# Substitutions in a minibinder against an SCP2 domain-containing protein

The target is an SCP2 domain-containing protein from Methylocystaceae, and the sequence used may be one domain of it. Its site is a largely hydrophobic surface built from helices and strands, bordered by charged side chains.

Target sequence: MPTVRDVLDRAAQMIDTHRDKASSLGARYKFVLKGDGACTFVLNLTADDPGVREGESEADCTIRVAAADFVRMAEGEVDSRDLFFAGKLKVDGDMGLALKLKKMIASA

Starting binder, 63 residues: DFLAVLKREYDKAEAELKAMVRESGGKINIEQYEQLSAIESAMSIIKALIRASEEEEEEEEEN

Predicted starting complex, target first:
Amino acid sequence: MPTVRDVLDRAAQMIDTHRDKASSLGARYKFVLKGDGACTFVLNLTADDPGVREGESEADCTIRVAAADFVRMAEGEVDSRDLFFAGKLKVDGDMGLALKLKKMIASA
Amino acid sequence: DFLAVLKREYDKAEAELKAMVRESGGKINIEQYEQLSAIESAMSIIKALIRASEEEEEEEEEN
Repeated sequence: MPTVRDVLDRAAQMIDTHRDKASSLGARYKFVLKGDGACTFVLNLTADDPGVREGESEADCTIRVAAADFVRMAEGEVDSRDLFFAGKLKVDGDMGLALKLKKMIASA
Repeated sequence: DFLAVLKREYDKAEAELKAMVRESGGKINIEQYEQLSAIESAMSIIKALIRASEEEEEEEEEN
């Protein structure tokens, strides 16, 4: 099973490789990962400083979940809907991002 | 191709969420739907970044 660090490193590399397309998505997600492997980072998919930035950078949407569950979700081994209804995953912020992303993805 | 992988991940997640809402019989309200949509958008991006990286590695091995 990969670590949180492995996931972040791969995501950062891919954002850099596909910068124009990744930064066109227009969203910043803060992940607050709790428990063993705890970490806070912002996934910045905007044209202004795109990438993965550890820390408390400004974000549009914040997701709070245990670090182990984040990795399992990233691997497709745990369903985010199940975690949400179990109270293990919380989200706060600009819910309009889902509409914006749907529009951008549809035009791909 | 990152966007193609993202579209694949997002379409799958959206279809499953819509099916869950239909089967709930009205137990999933608009606020919960919007929260789940935001979560699924974020995780689709994460999964797409990882899976596009894996697919690019596989293509390189064929060459």

The binder engages the site with two helices. The first lays Leu6 and Tyr10 against target Ile105 and reaches target Arg81 with Glu16. The second presents a hydrophobic face, from Leu36 beside target Phe84 and Phe85 to Leu49 beside target Ala11 and Met14.

All structures and binding effects described here are computed, and none has been tested experimentally. Each design is compared with its parent sequence, the best one up to that point.

## S41D, K47R and I50V

With S41D, K47R and I50V in place, the binder is predicted to bind about as before. Asp41 rests against target Leu101, which serine only grazed, and Arg47 keeps lysine's contact with target Ala74. The shorter Val50 draws away from target Val7 and Arg10, so small gains and losses may cancel. The parent sequence is retained.

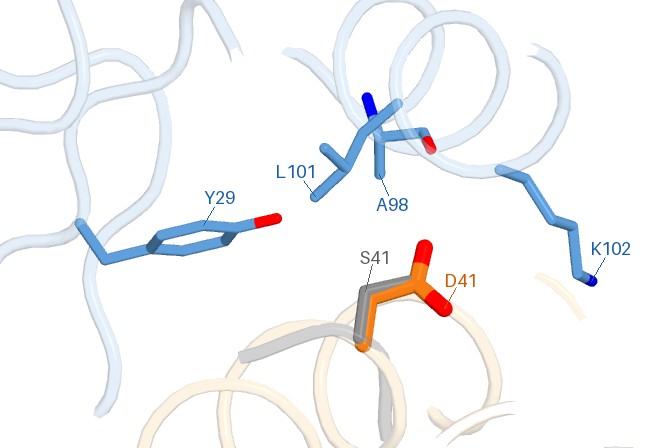
S41D near target Tyr29, Ala98, Leu101 and Lys102, with the old side chain gray, the new one orange and target residues blue. Dashes in these pictures mark polar contacts in a single prediction; the discussion ignores those that don't recur across predictions.

## F2L, E34D, I46V and I50V

For the binder carrying F2L, E34D, I46V and I50V, predicted association is on par with the parent sequence, which stays. Leu2 loses phenylalanine's contact with target Leu25, while Asp34 still meets target Met95. Val46 exchanges target Leu43 for Phe31, and Val50 again recedes from target Val7 and Arg10. The interface appears to tolerate this combination of smaller side chains.

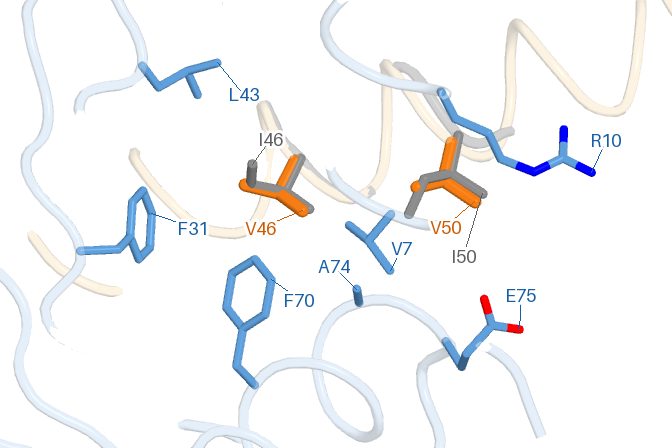
I46V and I50V among target Val7, Arg10, Phe31, Leu43, Phe70 and Ala74.

## F2L, M20F, A38L and K47R

Modeling of F2L, M20F, A38L and K47R indicates improved binding. Where Ala38 hardly reached the surface, Leu38 fits against target Val91, Gly93 and Asp94. Phe20 keeps methionine's partners, target Arg81 and Phe85, both suited to an aromatic neighbor. Arg47 adds a hydrogen bond to the backbone of target Met73, while Leu2 gives up target Leu25.

F2L and K47R appeared in neutral designs, which points toward A38L or M20F without isolating either. All four substitutions are carried forward.

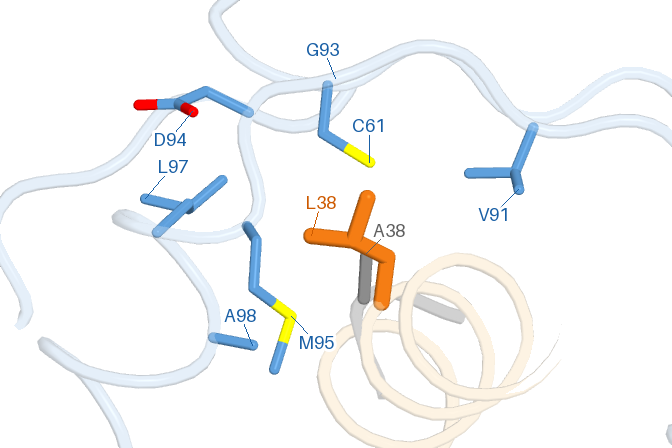
A38L beside target Val91, Gly93, Asp94 and Met95.

## L6I and E40H

L6I with E40H yields a binder expected to grip the target about as firmly as the parent sequence, and neither is kept. Ile6 holds target Ile105 but loses Leu25. His40 gives up glutamate's hydrogen bond to target Ser80, yet also removes a negative charge near target Asp79, which may compensate. Elsewhere, Ser41 gains a hydrogen bond to target Tyr29, and Glu16 loses its salt bridge to target Arg81.

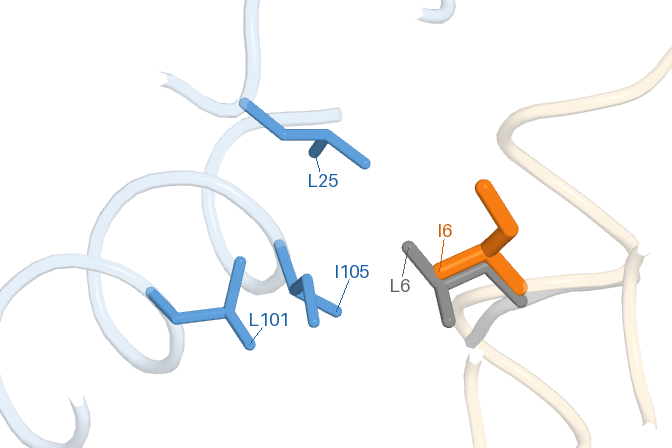
L6I next to target Leu25, Leu101 and Ile105.

## I46M, L49V and S53W

Predicted binding after I46M, L49V and S53W is weaker. Met46 stays against target Phe31 and Phe70 but leaves Ala74, and Val49 trades target Leu43 for Met14. Trp53 hydrogen-bonds to target Gln13 in place of serine's bond to target Arg10, and Glu57 loses its salt bridge to that arginine. The loss of these polar links may contribute, and the parent sequence stands.

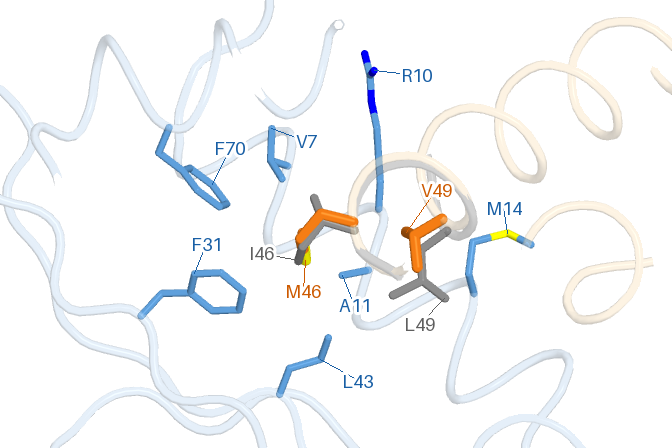
I46M and L49V with target Ala11, Met14, Phe31, Leu43 and Phe70.

## D1L, L2H, F20W and E54D

The computed result for D1L, L2H, F20W and E54D is that binding deteriorates sharply. Leu1 cannot form aspartate's salt bridge with target Lys21, and His2 keeps target His18 but loses Ala22. Trp20 has the same partners as phenylalanine. Asp54 pairs with target Arg10, whereas glutamate lay near target Glu75, but Ser53 and Glu57 lose their bonds to that arginine. The new salt bridge may simply displace existing interactions. The design is set aside.

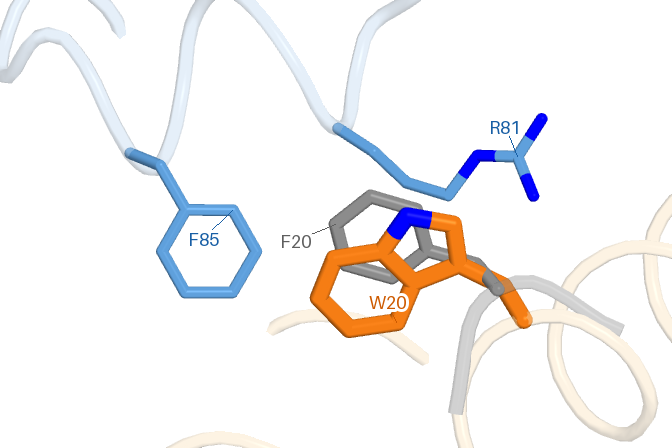
F20W against target Arg81 and Phe85.

## S41D and E54R

Once S41D and E54R are introduced, the binder is predicted to bind more tightly. Arg54 turns a like-charge pairing with target Glu75 into a salt bridge, although it lies near the positive target Arg10. Asp41 again makes fuller contact with target Leu101 than serine does. Since S41D was part of a neutral design, the charge reversal is the likelier cause, though it is not tested alone. Both join the parent sequence.

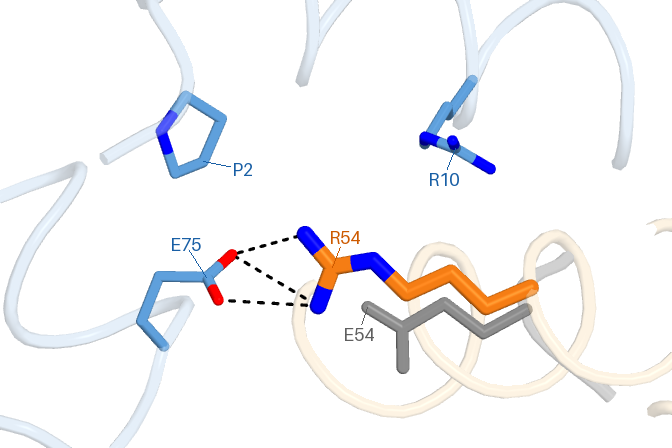
E54R near target Pro2, Arg10 and Glu75.

## E16D and S53M

For the binder carrying E16D and S53M, modeled association is strongly disfavored relative to the parent sequence. Asp16, one methylene shorter than glutamate, keeps the backbone hydrogen bond with target Arg81 but loses the salt bridge. Met53 spreads across target Arg10, Gln13 and Met14 without serine's hydrogen bond to the arginine. Added nonpolar contact apparently cannot replace these polar interactions, and neither substitution is kept.

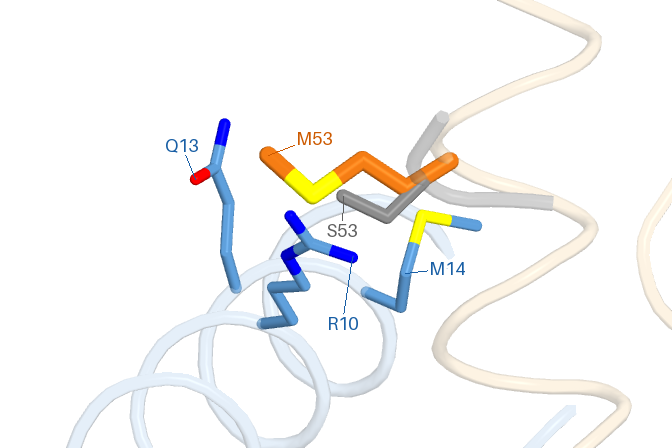
S53M alongside target Arg10, Gln13 and Met14.

## E16I and E34Y

Modeling of E16I and E34Y indicates impaired binding. Ile16 only brushes target Arg81, losing both the salt bridge and the backbone hydrogen bond. Tyr34 lies against target Met95 as glutamate did, with no new partner for its ring. Together with the E16D design, this suggests that position 16 needs both charge and reach. The parent sequence is unchanged.

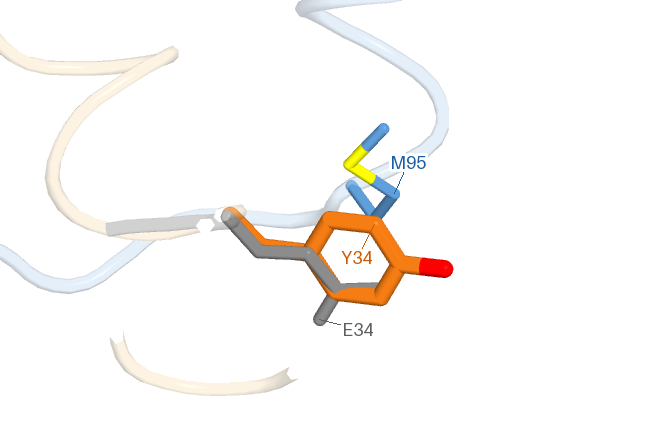
E34Y beside target Met95.

## Y10E, F20M, Q32W and M43L

Combining Y10E, F20M, Q32W and M43L yields a binder expected to grip far less firmly, and it is not carried forward. The binder cannot be placed reliably on the target, so its new contacts are unknown. In the parent sequence, Tyr10 covers target Leu101, Lys102 and Ile105, and Met43 sits among target Phe70, Met73 and Ala74. Phe20 and Gln32 meet target Phe85 and Phe84, respectively. A charge replacing the Tyr10 ring is one plausible cause among several.

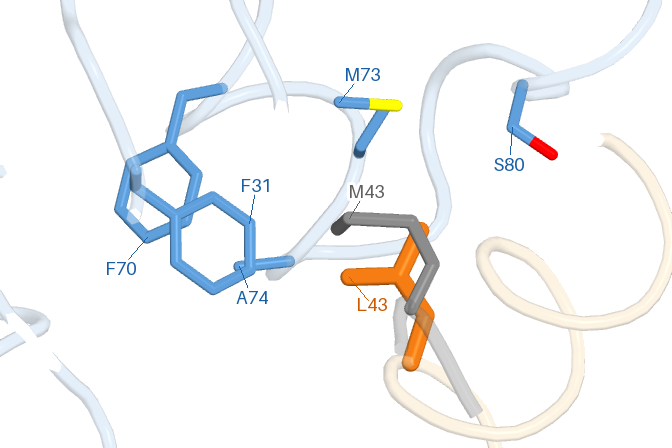
M43L with target Phe31, Phe70, Met73, Ala74 and Ser80.

## D1E, L6V, Y10W and L38Y

Computed binding after D1E, L6V, Y10W and L38Y is much weaker, so the parent sequence remains. Glu1 loses the salt bridge to target Lys21, and Val6 no longer reaches target Ile105. Trp10 leaves target Leu101, Lys102 and Ile105 for Leu25. Tyr38 moves from leucine's patch to target Tyr29, Cys61 and Ile63, hydrogen-bonding to the backbone of target Arg28. Lys7 and Glu14 also lose contacts, suggesting that the first helix is displaced.

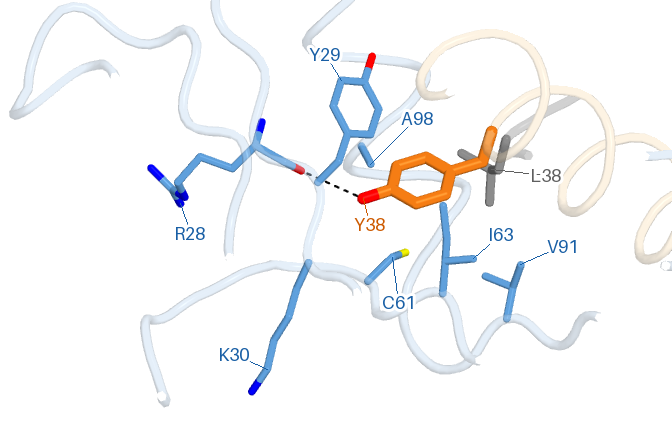
L38Y among target Arg28, Tyr29, Cys61, Ile63 and Val91.

## I46V and E60A

The prediction for I46V with E60A is that binding improves, and both are carried forward. Val46 keeps target Phe31 and Phe70 while releasing Ala74, and position 60 has no stable contact before or after. Elsewhere, Glu40 gains a salt bridge to target Arg81, and Ile45 reaches target Leu25. The smaller valine may let the helix settle, but I46V also appeared in a neutral design, and the contacts do not clearly explain the gain.

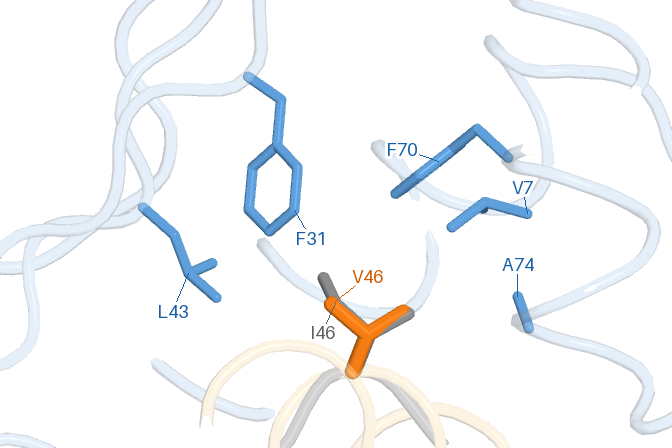
I46V near target Val7, Phe31, Leu43, Phe70 and Ala74.

## L3M, S37T and E58A

With L3M, S37T and E58A in place, the binder is expected to bind more tightly. Thr37, with its extra methyl group, rests on target Met95, which serine only skimmed. Met3 keeps leucine's contact with target Lys21, and Ile45 shifts from target Leu25 to Leu101. Position 58 has no lasting contact in either form, though E58A trims the charge of the acidic tail. The individual contributions are unresolved, and all three enter the parent sequence.

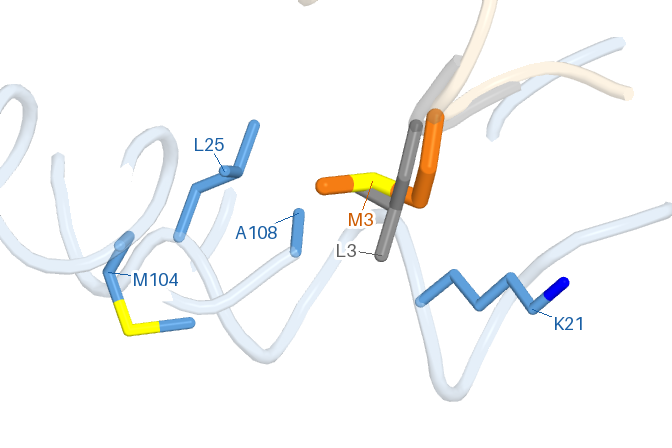
L3M next to target Lys21, Leu25, Met104 and Ala108.

## Q32K, D41S and R47K

For the binder carrying Q32K, D41S and R47K, predicted association is disfavored relative to the parent sequence, which is retained. Lys32 touches target Phe85 as well as Phe84, but Ser41 largely withdraws from target Leu101, and Tyr10 loses that residue too. Lys47 lacks arginine's hydrogen bond to the backbone of target Met73. The two reversions plausibly account for the decline, although a cost from Lys32 cannot be excluded.

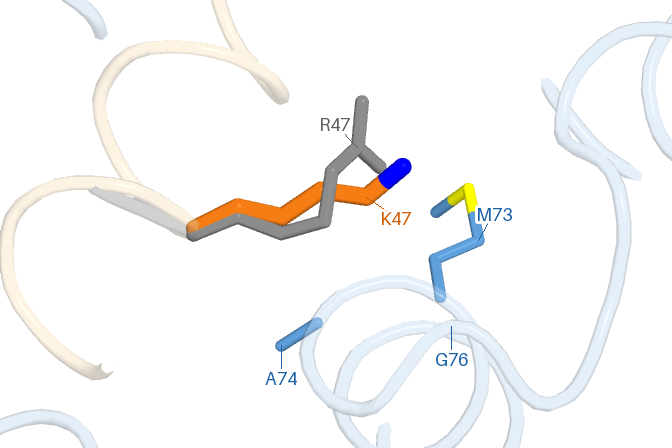
R47K beside target Met73, Ala74 and Gly76.

## Y10V and E40Y

Modeling of Y10V and E40Y points to impaired binding. Val10 scarcely reaches target Leu101 and Lys102 and loses Ile105, uncovering the patch beneath the former ring. Tyr40 hydrogen-bonds to target Asp79 instead of Ser80 and lies along target Arg81, while Glu16 loses its salt bridge to that arginine. Either change could be responsible, and neither is kept.

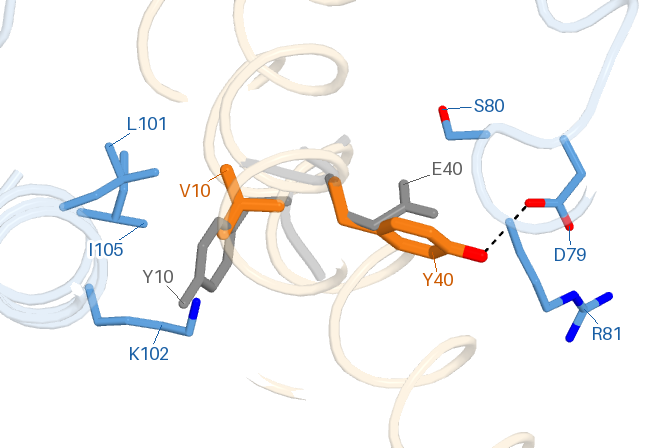
E40Y and Y10V with target Asp79, Ser80, Arg81, Leu101, Lys102 and Ile105.

## D41V, V46I, A52I and S53D

Together, D41V, V46I, A52I and S53D yield a binder predicted to grip much less firmly than the parent sequence. Val41 and Ile46 keep their predecessors' partners, while Ile52 engages target Met14 and His18 more than alanine did. Asp53 replaces serine's hydrogen bond to target Arg10 with a salt bridge. These local contacts do not explain the drop. However, Tyr10, Thr37 and Ile45 lose target Leu101, Met95 and Tyr29, respectively, so added bulk may shift the binder. The design is dropped.

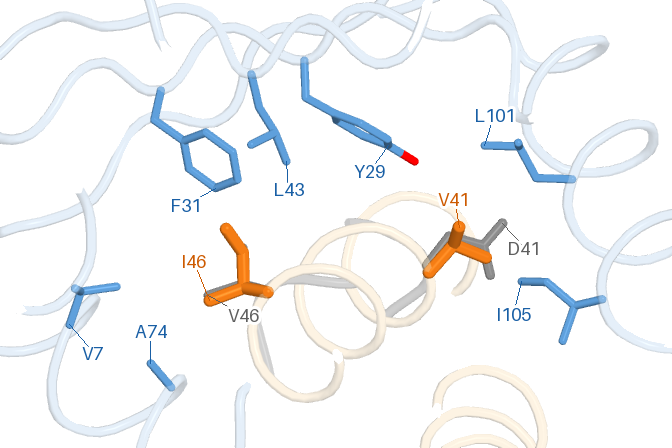
V46I and D41V among target Tyr29, Phe31, Leu43, Ala74 and Leu101.

## Q32M, E34N and I45Y

Predicted binding after Q32M, E34N and I45Y is far weaker, and no reliable bound arrangement emerges. In the parent sequence, Gln32 meets target Phe84, Glu34 meets target Met95, and Ile45 nestles among target Tyr29, Leu45 and Leu101. A larger ring with a polar hydroxyl may not fit that hydrophobic space, but there are no dependable new contacts to confirm this. None of the substitutions is kept.

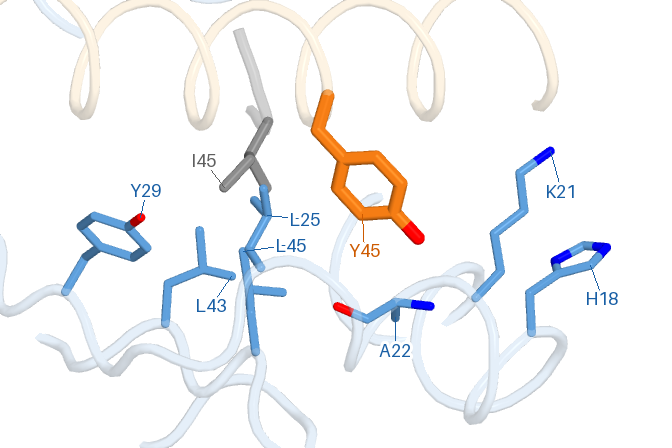
I45Y near target Leu25, Tyr29, Leu43 and Leu45.

## The resulting binder and what the target favors

The best design overall is the one produced by L3M, S37T and E58A, which also inherits F2L, M20F, A38L, S41D, I46V, K47R, E54R and E60A. Its predicted binding is far better than that of the starting binder, and its interface is modeled with confidence.

Final sequence: DLMAVLKREYDKAEAELKAFVRESGGKINIEQYEQLTLIEDAMSIVRALIRASREEEAEAEEN

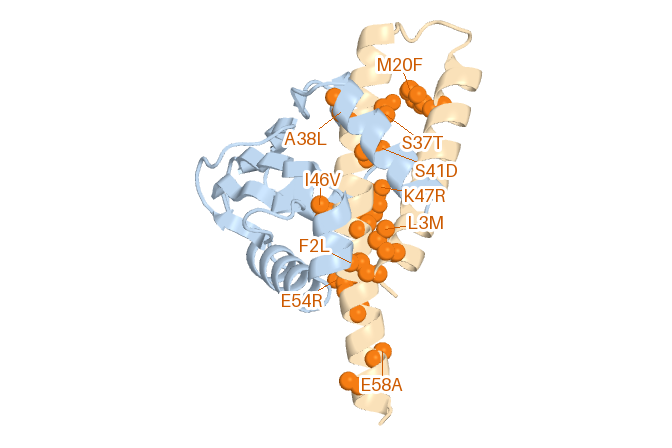
The whole final complex, with the target pale blue, the binder pale orange and side chains that differ from the start as orange spheres.

The predictions favor a second helix with a mostly aliphatic face, formed by Leu36, Leu38, Ile39, Met43, Ile45, Val46 and Leu49. Fit appears to matter more than size: leucine at 38 reaches target Val91, while valine at 46 suffices against target Phe31 and Phe70. Aromatic side chains suit the first helix, with Tyr10 over target Leu101 and Ile105, and Phe20 beside target Arg81 and Phe85. Thr37 and Asp41 add contact with target Met95 and Leu101.

Around this core, the favored designs match the target's polar groups. Glutamate at 16 reaches target Arg81, arginine at 47 bonds to the backbone of target Met73, and arginine at 54 complements target Glu75. The small Ser53 shares target Arg10 with Glu57, and Asp1 pairs with target Lys21.

The predictions disfavor designs that replace Asp1, Tyr10, Glu16 or Ser53, or that put tyrosine at 38 or 45. Because every design changes several positions together, each of these preferences remains an inference.